A nanobody against a bacterial DUF1937 domain

How can one small protein satisfy oily side chains, charged groups and exposed backbone all at once? That was the problem posed by this site on a bacterial DUF1937 domain-containing protein, where a helix of mixed polarity lay beside a strand and the tail of the chain.

The target sequence was: MKKIYLAIPYTHEDASVREFRFELANQVTAKLINEGNIVYSPISSSHPLVKYGLPGHWDYWKEFDEFFIGVCDELHVVKADGWKQSTGVQAEIKIAETLGKPVIFIDVLDGDMVGV

The starting nanobody was: QVQLQESGGGLVQAGGSLRLSCAASGRTFREILFGWYRQAPGKERELVATIMPDGGPTYADSVRGRFTIARDNAKNTVYLQMNSLNPEDTAVYYCNANLFVSGLYRLYVYWGQGTQVTVSS

A model of the two together, with the target as the first chain:
């Protein structure tokens, strides 16, 4: 049993992309929990709260990320498109590296394109 | 290889019912997380319902109590039963499949081509 912090790039101009990424985070989180892990997914917890007017920028959420990465064993990153350019994901990786915690990647592939 | 094909769309009067089907090919049907999404004209695609391999379904608030998602592992098919339809349900409905392969630590994403649902007054 591991304590996993699950990161995914979220910010996008198109709300449908943000909704899809929220759903991907939920599905991966649920699967990992069913496999016997403790999982914290910041996007799963924060996306439903956006409608209440909370800021979306990194500086506002920095202390939340530092706290939750600190209590987890590993950072796992879903490599949805734009993850390298995501301010949030890159900051989370830097926090995990500073704390000496493994960073593990989940590749995201278009199943139709790769024929699986 | 997973492939998705939706069917069951059509024209229906308000208050009516339709049942959408998403036929999935591939050996991993029982492991796949399925969802139904819809996109109305001039609007963004939105989540309608999801179903886990072993878990219960989830529903968007706008369809709660009216729509039911189900899966039939013997037929490799996911269904969306849509009751009490209203014109706001008019959209192209897409089947979505997500397969997280833990041994490879990979997430494969699939989309169907969509089926039109039109609800008239």
């Amino acid at each position: 049993m591991k304590k996993i912090y699950l990161a995914i790039p979220y910010t996008h101009e198109d709300a449908s992309v943000r909704e899809f990424r929220f759903e991907l985070a939920n599905q991966v989180t649920a699967k990992l929990i069913n496999e016997g892990n403790i999982v914290y997914s910041p996007i799963s917890s924060s996306h439903p709260l956006v409608k209440y007017g909370l800021p979306g920028h990194w500086d506002y959420w920095k202390e939340f990320d530092e706290f939750f990465i600190g209590v987890c064993d590993e950072l796992h990153v879903v490599k949805a498109d734009g993850w390298k350019q995501s301010t949030g994901v890159q900051a989370e990786i830097k926090i995990a590296e500073t704390l000496g915690k493994p960073v593990i990647f989940i590749d995201v592939l278009d199943g139709d394109m790769v024929g699986v | 290889q997973v492939q998705l094909q939706e069917s069951g769309g059509g024209l229906v009067q308000a208050g009516g019912s339709l049942r959408l089907s998403c036929a999935a090919s591939g050996r991993t049907f029982r492991e796949i997380l399925f969802g139904w999404y819809r996109q109305a004209p001039g609007k963004e695609r939105e989540l309608v319902a999801t179903i886990m391999p072993d878990g219960g379904p989830t529903y968007a608030d706008s369809v709660r109590g009216r729509f039911t998602i189900a899966r039939d592992n013997a037929k490799n098919t996911v269904y969306l039963q849509m009751n009490s339809l209203n014109p706001e349900d008019t959209a192209v409905y897409y089947c979505n499949a997500n397969l997280f392969v833990s041994g490879l630590y990979r997430l494969y994403v699939y989309w169907g081509q969509g089926t039109q649902v039109t609800v008239s007054s």

Numbering runs sequentially along each chain, with no antibody scheme, and every replacement was in the binder. All structures and affinity outcomes were predictions, with no experimental measurements behind them.

At the start, the binder's CDR3 loop paired its backbone with target D107, L109 and G111, while its F100 and Y105 covered nonpolar residues around target L32 and I106. CDR1, CDR2 and the framework met the helix near target F20, E23 and Q27. Each design was built from the running best and compared with it.

The first design carried S102A in CDR3, and predicted affinity increased. The serine had hydrogen-bonded to target E35, whereas alanine simply rested against it. Elsewhere, binder E31 gained a salt bridge with target K31, and binder L33 moved from target Q27 to F20 and L24. Those adjustments may have outweighed a hydrogen bond that water could also supply. This became the running best.

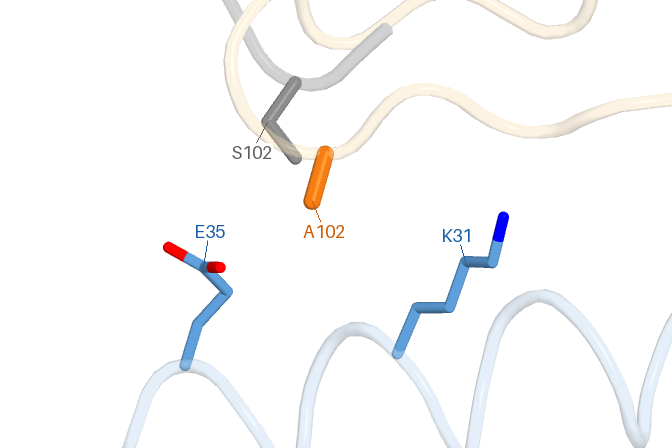
S102A near target K31 and E35, with the old side chain gray, the new one orange and target residues blue. In every panel, a dashed line is a polar contact in that particular model; the text follows the consensus of the predictions, so the two can differ.

T50S+R106E, in CDR2 and CDR3, was predicted to impair binding severely. Binder T50 had touched target F20, and R106 had lain against target L109, but the variant could not be placed reliably. A glutamate near target D107 might have been repelled, although the loss of threonine's methyl group could also have mattered.

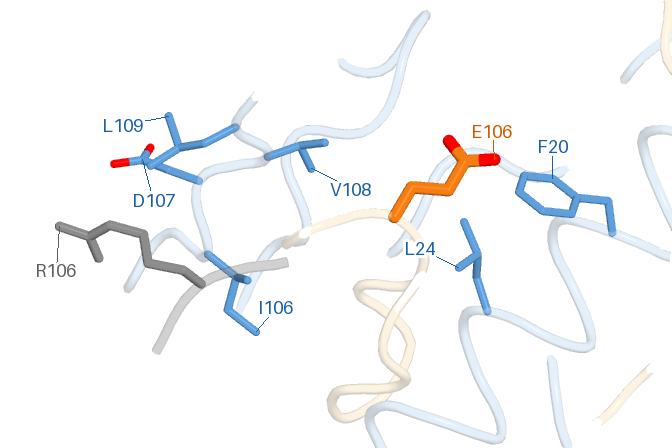
R106E near target D107 and L109, with the variant laid onto the earlier design's pose.

With I32M+R106K, predicted affinity increased. Neither isoleucine nor methionine at CDR1 position 32 held a lasting contact with the target. Lysine at 106 kept arginine's contact with target L109 and added a salt bridge to target D107. That charge pair was a plausible explanation, though the replacements were not tested apart. Both entered the running best.

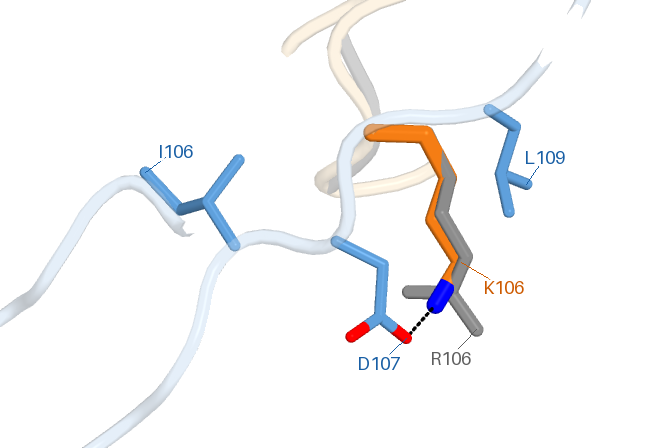
R106K beside target I106, D107 and L109.

T58G in CDR2 decreased predicted affinity. The threonine had leaned on target E19, and glycine, lacking a side chain, made no persistent contact. The cost probably came from that lost surface, or from a more flexible backbone.

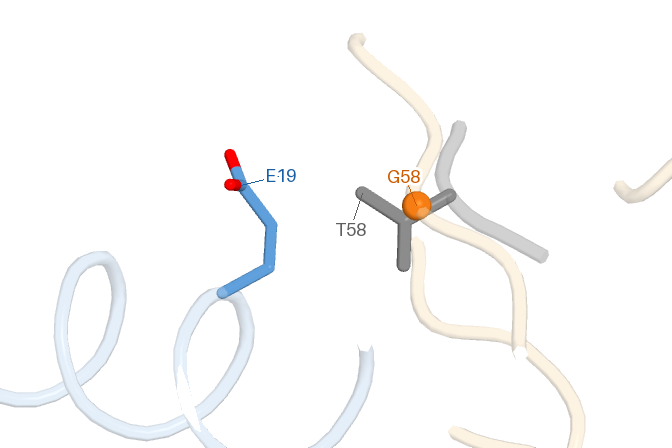
T58G opposite target E19.

Y105D+Y110L, both in CDR3, was predicted to impair binding. Y105 had nestled among target L32, H76, I104 and I106, hydrogen-bonding to H76; the short, charged aspartate only grazed this largely oily patch. Leucine at 110 kept target G111 and reached M113, but lost tyrosine's contact with V116 and the hydrogen bond to its backbone. Either loss could have been responsible.

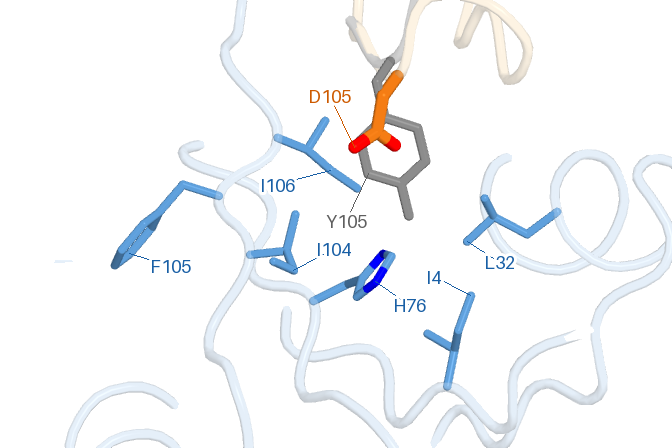
Y105D among target L32, H76, I104 and I106.

For A102N, predicted affinity decreased sharply. Asparagine kept alanine's contact with target E35 and restored a hydrogen bond to it, so the contacts alone did not explain the drop. Since serine had also made such a bond and ranked below alanine, the position seemed to prefer a small, nonpolar group.

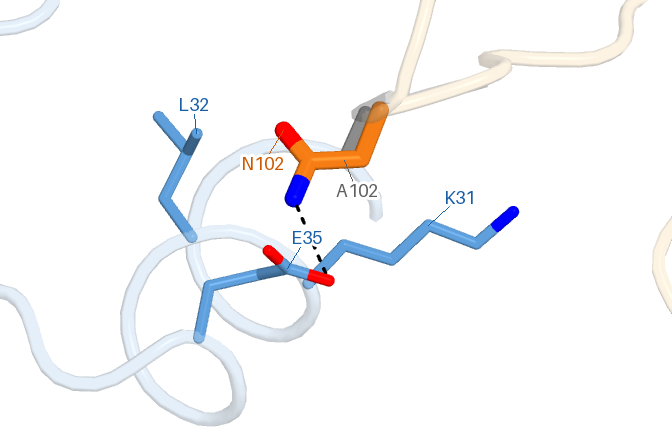
A102N beside target K31, L32 and E35.

A102H+Y105S also brought a large decrease in predicted affinity. Histidine hydrogen-bonded to target E35 and touched L32. Serine at 105 retained target I106 and made a backbone hydrogen bond with D107, but gave up L32, H76 and I104. The salt bridge from binder E31 to target K31 disappeared too. Both a bulkier residue at 102 and a missing ring at 105 were plausible causes.

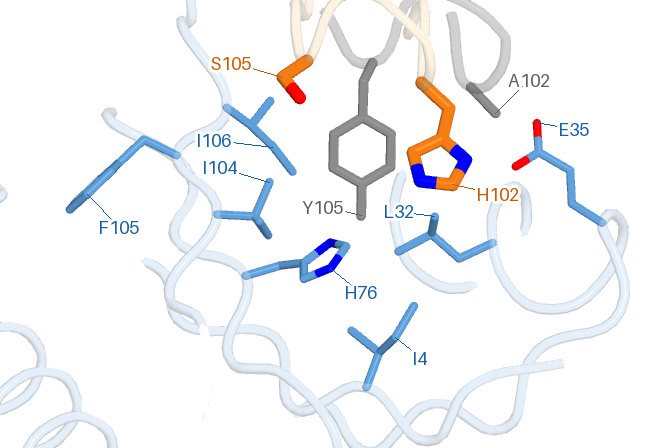
Y105S and A102H, with target L32, E35, H76, I104 and I106.

L33N+L107F, in CDR1 and CDR3, was predicted to impair binding greatly. L33 had covered target F20, E23 and L24, whereas asparagine turned to Q27 and hydrogen-bonded there. Phenylalanine at 107 kept leucine's contacts and added target Q27 and V28. However, the binder shifted, bringing its E44 close to the like-charged target D14. Extra contacts apparently could not compensate for the changed fit.

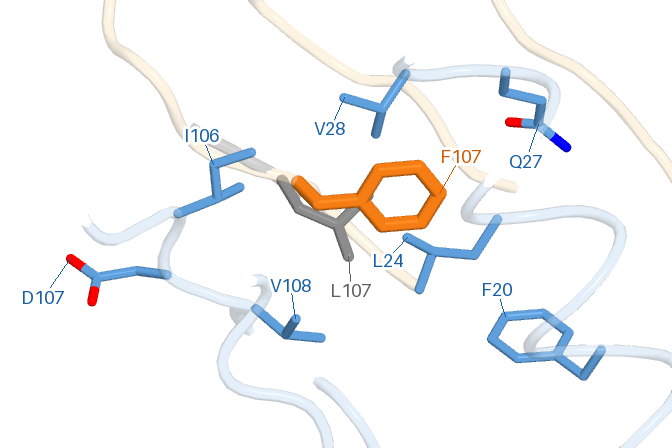
L107F among target L24, Q27, V28 and V108.

Predicted affinity decreased steeply with M52Y+F100T. In CDR2, tyrosine added a hydrogen bond to target E23, which methionine had only touched. In CDR3, threonine reached target Q27 and K31 but lost the phenylalanine's contacts with V28, L32 and I106. Uncovering that hydrophobic patch was the likelier cause, though the pairing left this unproven.

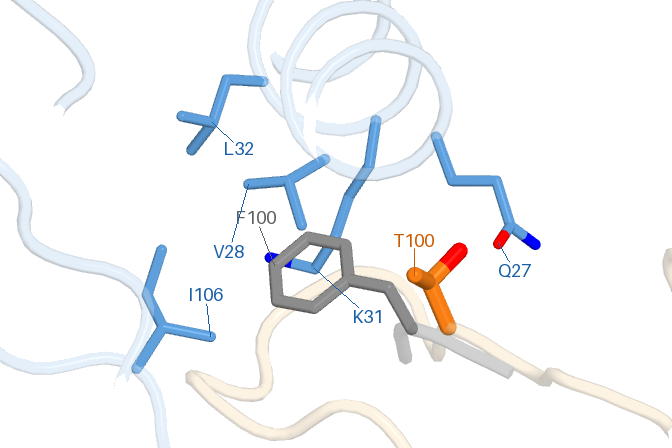
F100T facing target Q27, V28, K31, L32 and I106.

E31Q+V109L was predicted to impair binding substantially. In CDR1, the neutral glutamine reduced the salt bridge with target K31 to a hydrogen bond. In CDR3, leucine kept valine's backbone bonds to target L109 and G111 and also touched V108. The lost charge may have mattered, as may leucine's shape, since side chains branched at the beta carbon, like valine, suit extended backbone better.

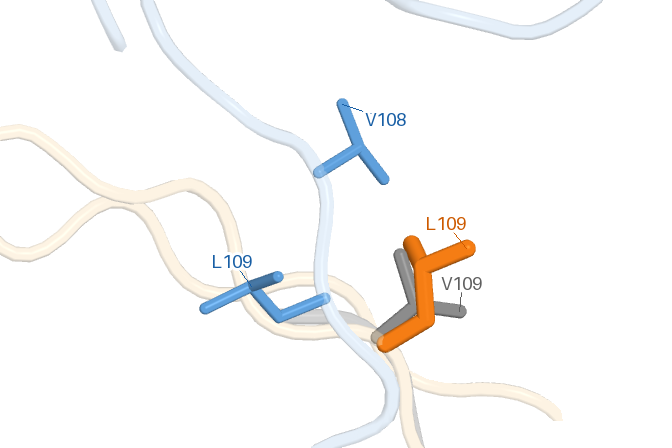
V109L beside target V108 and L109.

M52A+V109T was predicted to improve binding. Alanine still touched target E23, as methionine had, and threonine preserved the backbone bonds to target L109 and G111. These unchanged contacts did not explain the gain. Threonine did retain beta branching, and alanine had no flexible chain to immobilize, but neither could be credited alone. Both joined the running best.

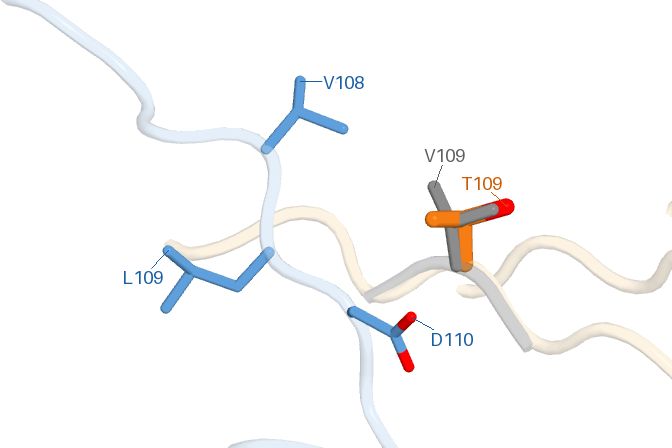
V109T alongside target V108, L109 and D110.

With L33V in CDR1, predicted affinity decreased. Valine kept leucine's contacts with target F20, E23 and L24 and added Q27, so no missing partner accounted for the result. Perhaps the shorter side chain filled the space against the helix less snugly.

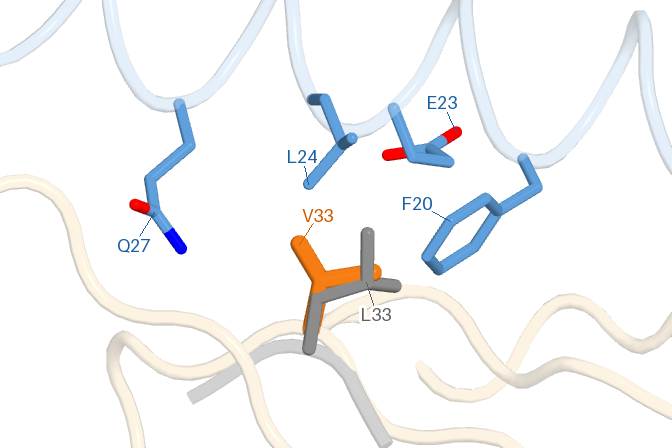
L33V against target F20, E23, L24 and Q27.

L33N+Y110H was predicted to impair binding as well. Asparagine again left target F20, E23 and L24 for Q27. Histidine only brushed target D110 and D112, losing tyrosine's hold on G111 and V116. The binder moved, and its E31 no longer paired with target K31. Both designs containing N33 had now shifted, suggesting that leucine helped seat the nanobody.

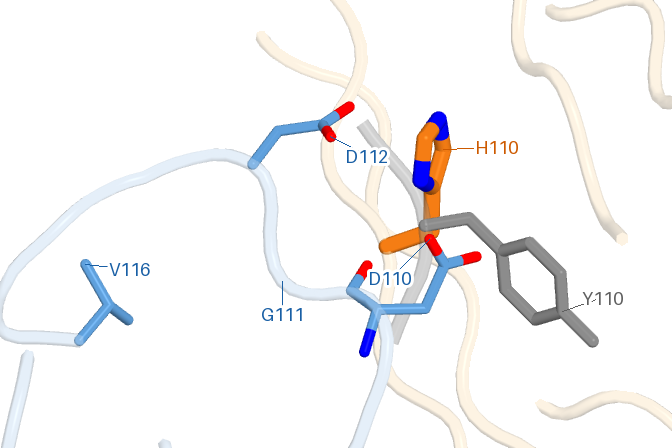
Y110H near target D110, G111, D112 and V116.

Y108N in CDR3 produced a large decrease in predicted affinity. The tyrosine had spread across target L109, G111, V114 and V116, while asparagine made only glancing contact with L109. The binder shifted, and its Q1 lost target G115 and V116. This single replacement suggested that the broad ring helped anchor the binder to the target's tail.

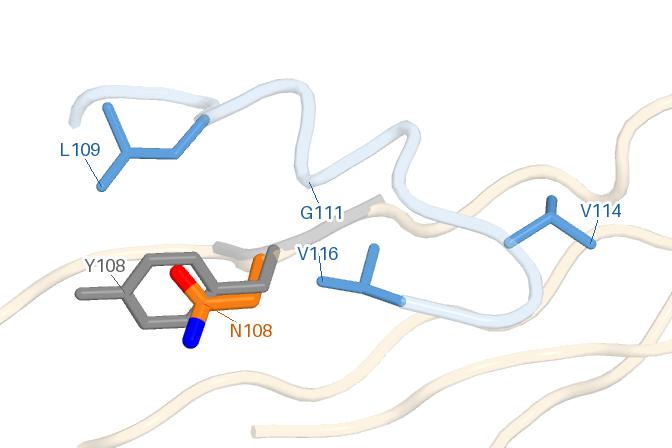
Y108N beside target L109, G111, V114 and V116.

For F100Y+Y105R, the prediction was severely impaired binding. Tyrosine at 100 kept phenylalanine's side-chain contacts, though the backbone bond to target K31 was lost. Arginine at 105 retained target I104 and made a backbone bond with D107, but abandoned L32, H76 and I106 and put positive charge near target K2. Arginine looked the poorer match, although the added hydroxyl at 100 could have contributed.

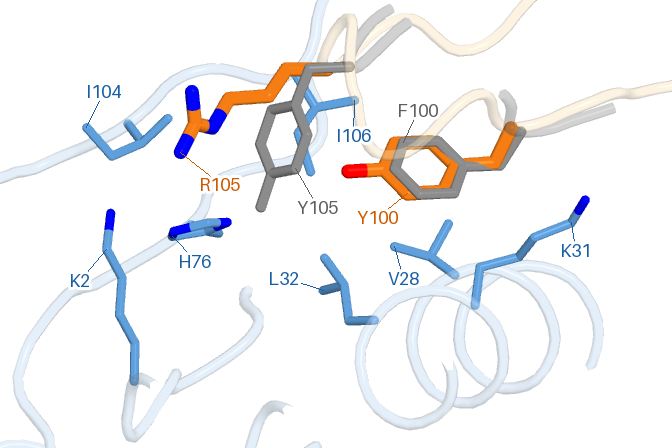
F100Y and Y105R, with target K2, K31, L32, H76, I104 and I106.

Y59F in CDR2 left predicted affinity essentially unchanged. Both rings only skimmed target S16, so the hydroxyl probably did little at the interface. The running best kept its tyrosine.

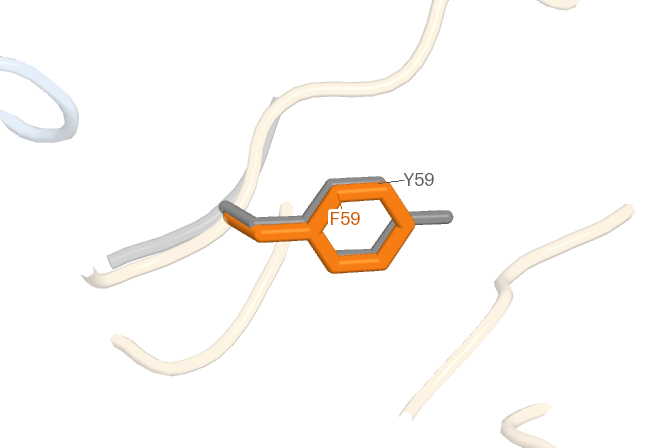
Y59F, with no target residue close enough to be drawn.

With Y105S+K106W, predicted affinity decreased greatly. No dependable arrangement of the complex emerged, so the new contacts were unknown. The replacements removed both the ring that had met target L32, H76, I104 and I106 and the charge that had paired with target D107, and either might have unsettled the loop.

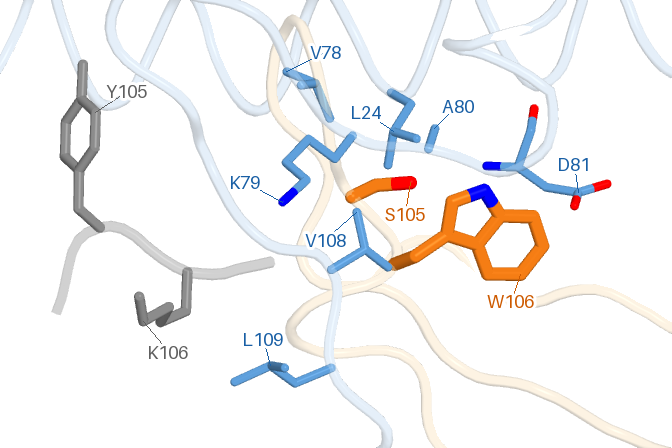
Y105S and K106W laid onto the earlier design's pose, with target L24, V78, V108 and L109.

F100I+L107M, both in CDR3, was predicted to impair binding heavily. Isoleucine touched target Q27, V28 and K31 but no longer reached L32 or I106. Methionine kept the backbone pairing and target L24, yet lost V108. Binder E31 also lost its salt bridge. Both new side chains were hydrophobic, which suggested that shape and reach mattered too.

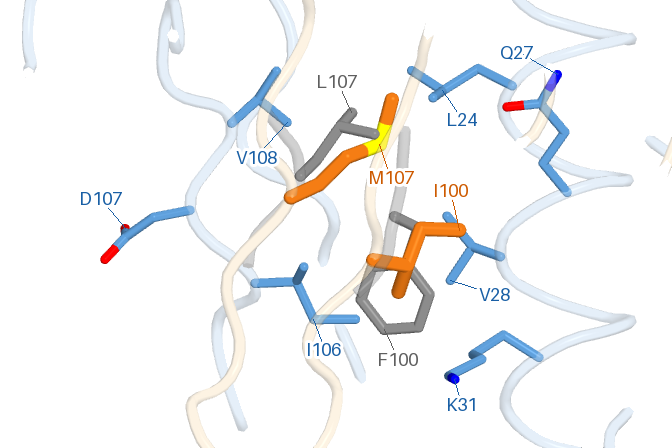
L107M and F100I, with target L24, Q27, V28, K31, I106 and V108.

The overall best therefore carried I32M+M52A+S102A+R106K+V109T. It was predicted to bind far better than the start, with a confidently modelled interface.

Its sequence was: QVQLQESGGGLVQAGGSLRLSCAASGRTFREMLFGWYRQAPGKERELVATIAPDGGPTYADSVRGRFTIARDNAKNTVYLQMNSLNPEDTAVYYCNANLFVAGLYKLYTYWGQGTQVTVSS

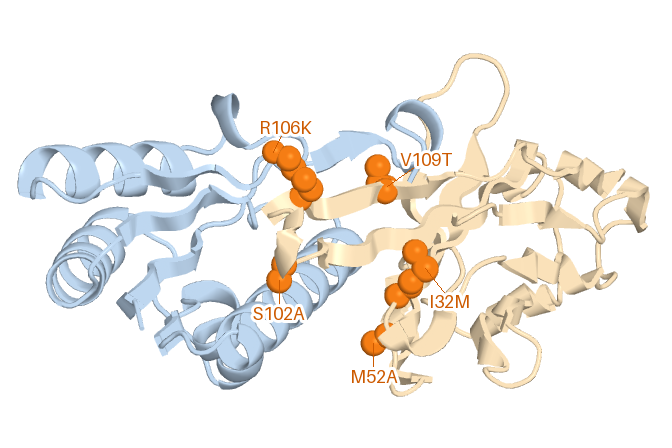
The whole final complex, with the target pale blue, the binder pale orange and side chains that differ from the start as orange spheres.

What did this target want from a binder? The predictions favored a CDR3 whose backbone at 107 and 109 paired with target D107, L109 and G111, surrounded by aromatic side chains. Binder F100 covered target V28, K31, L32 and I106, Y105 occupied the patch by target H76 and I104, and Y108 and Y110 held the tail out to target V116. Of these rings, only Y108 was tested alone. The favored designs also had leucine at binder 33 and 107, against target L24, and threonine at 58, against target E19.

Around that core, the predictions favored complementary charges, with binder E31 facing target K31 and binder K106 facing target D107. They preferred alanine at binder 102 and, as a pair, alanine at 52 with beta-branched threonine at 109. They argued against shrinking the aromatic rings, putting charges into the oily patch, or trading leucine at 33 for something shorter or polar. They also argued against adding a polar side chain at 102 to reach target E35, since every design with that hydrogen bond ranked below its alanine counterpart.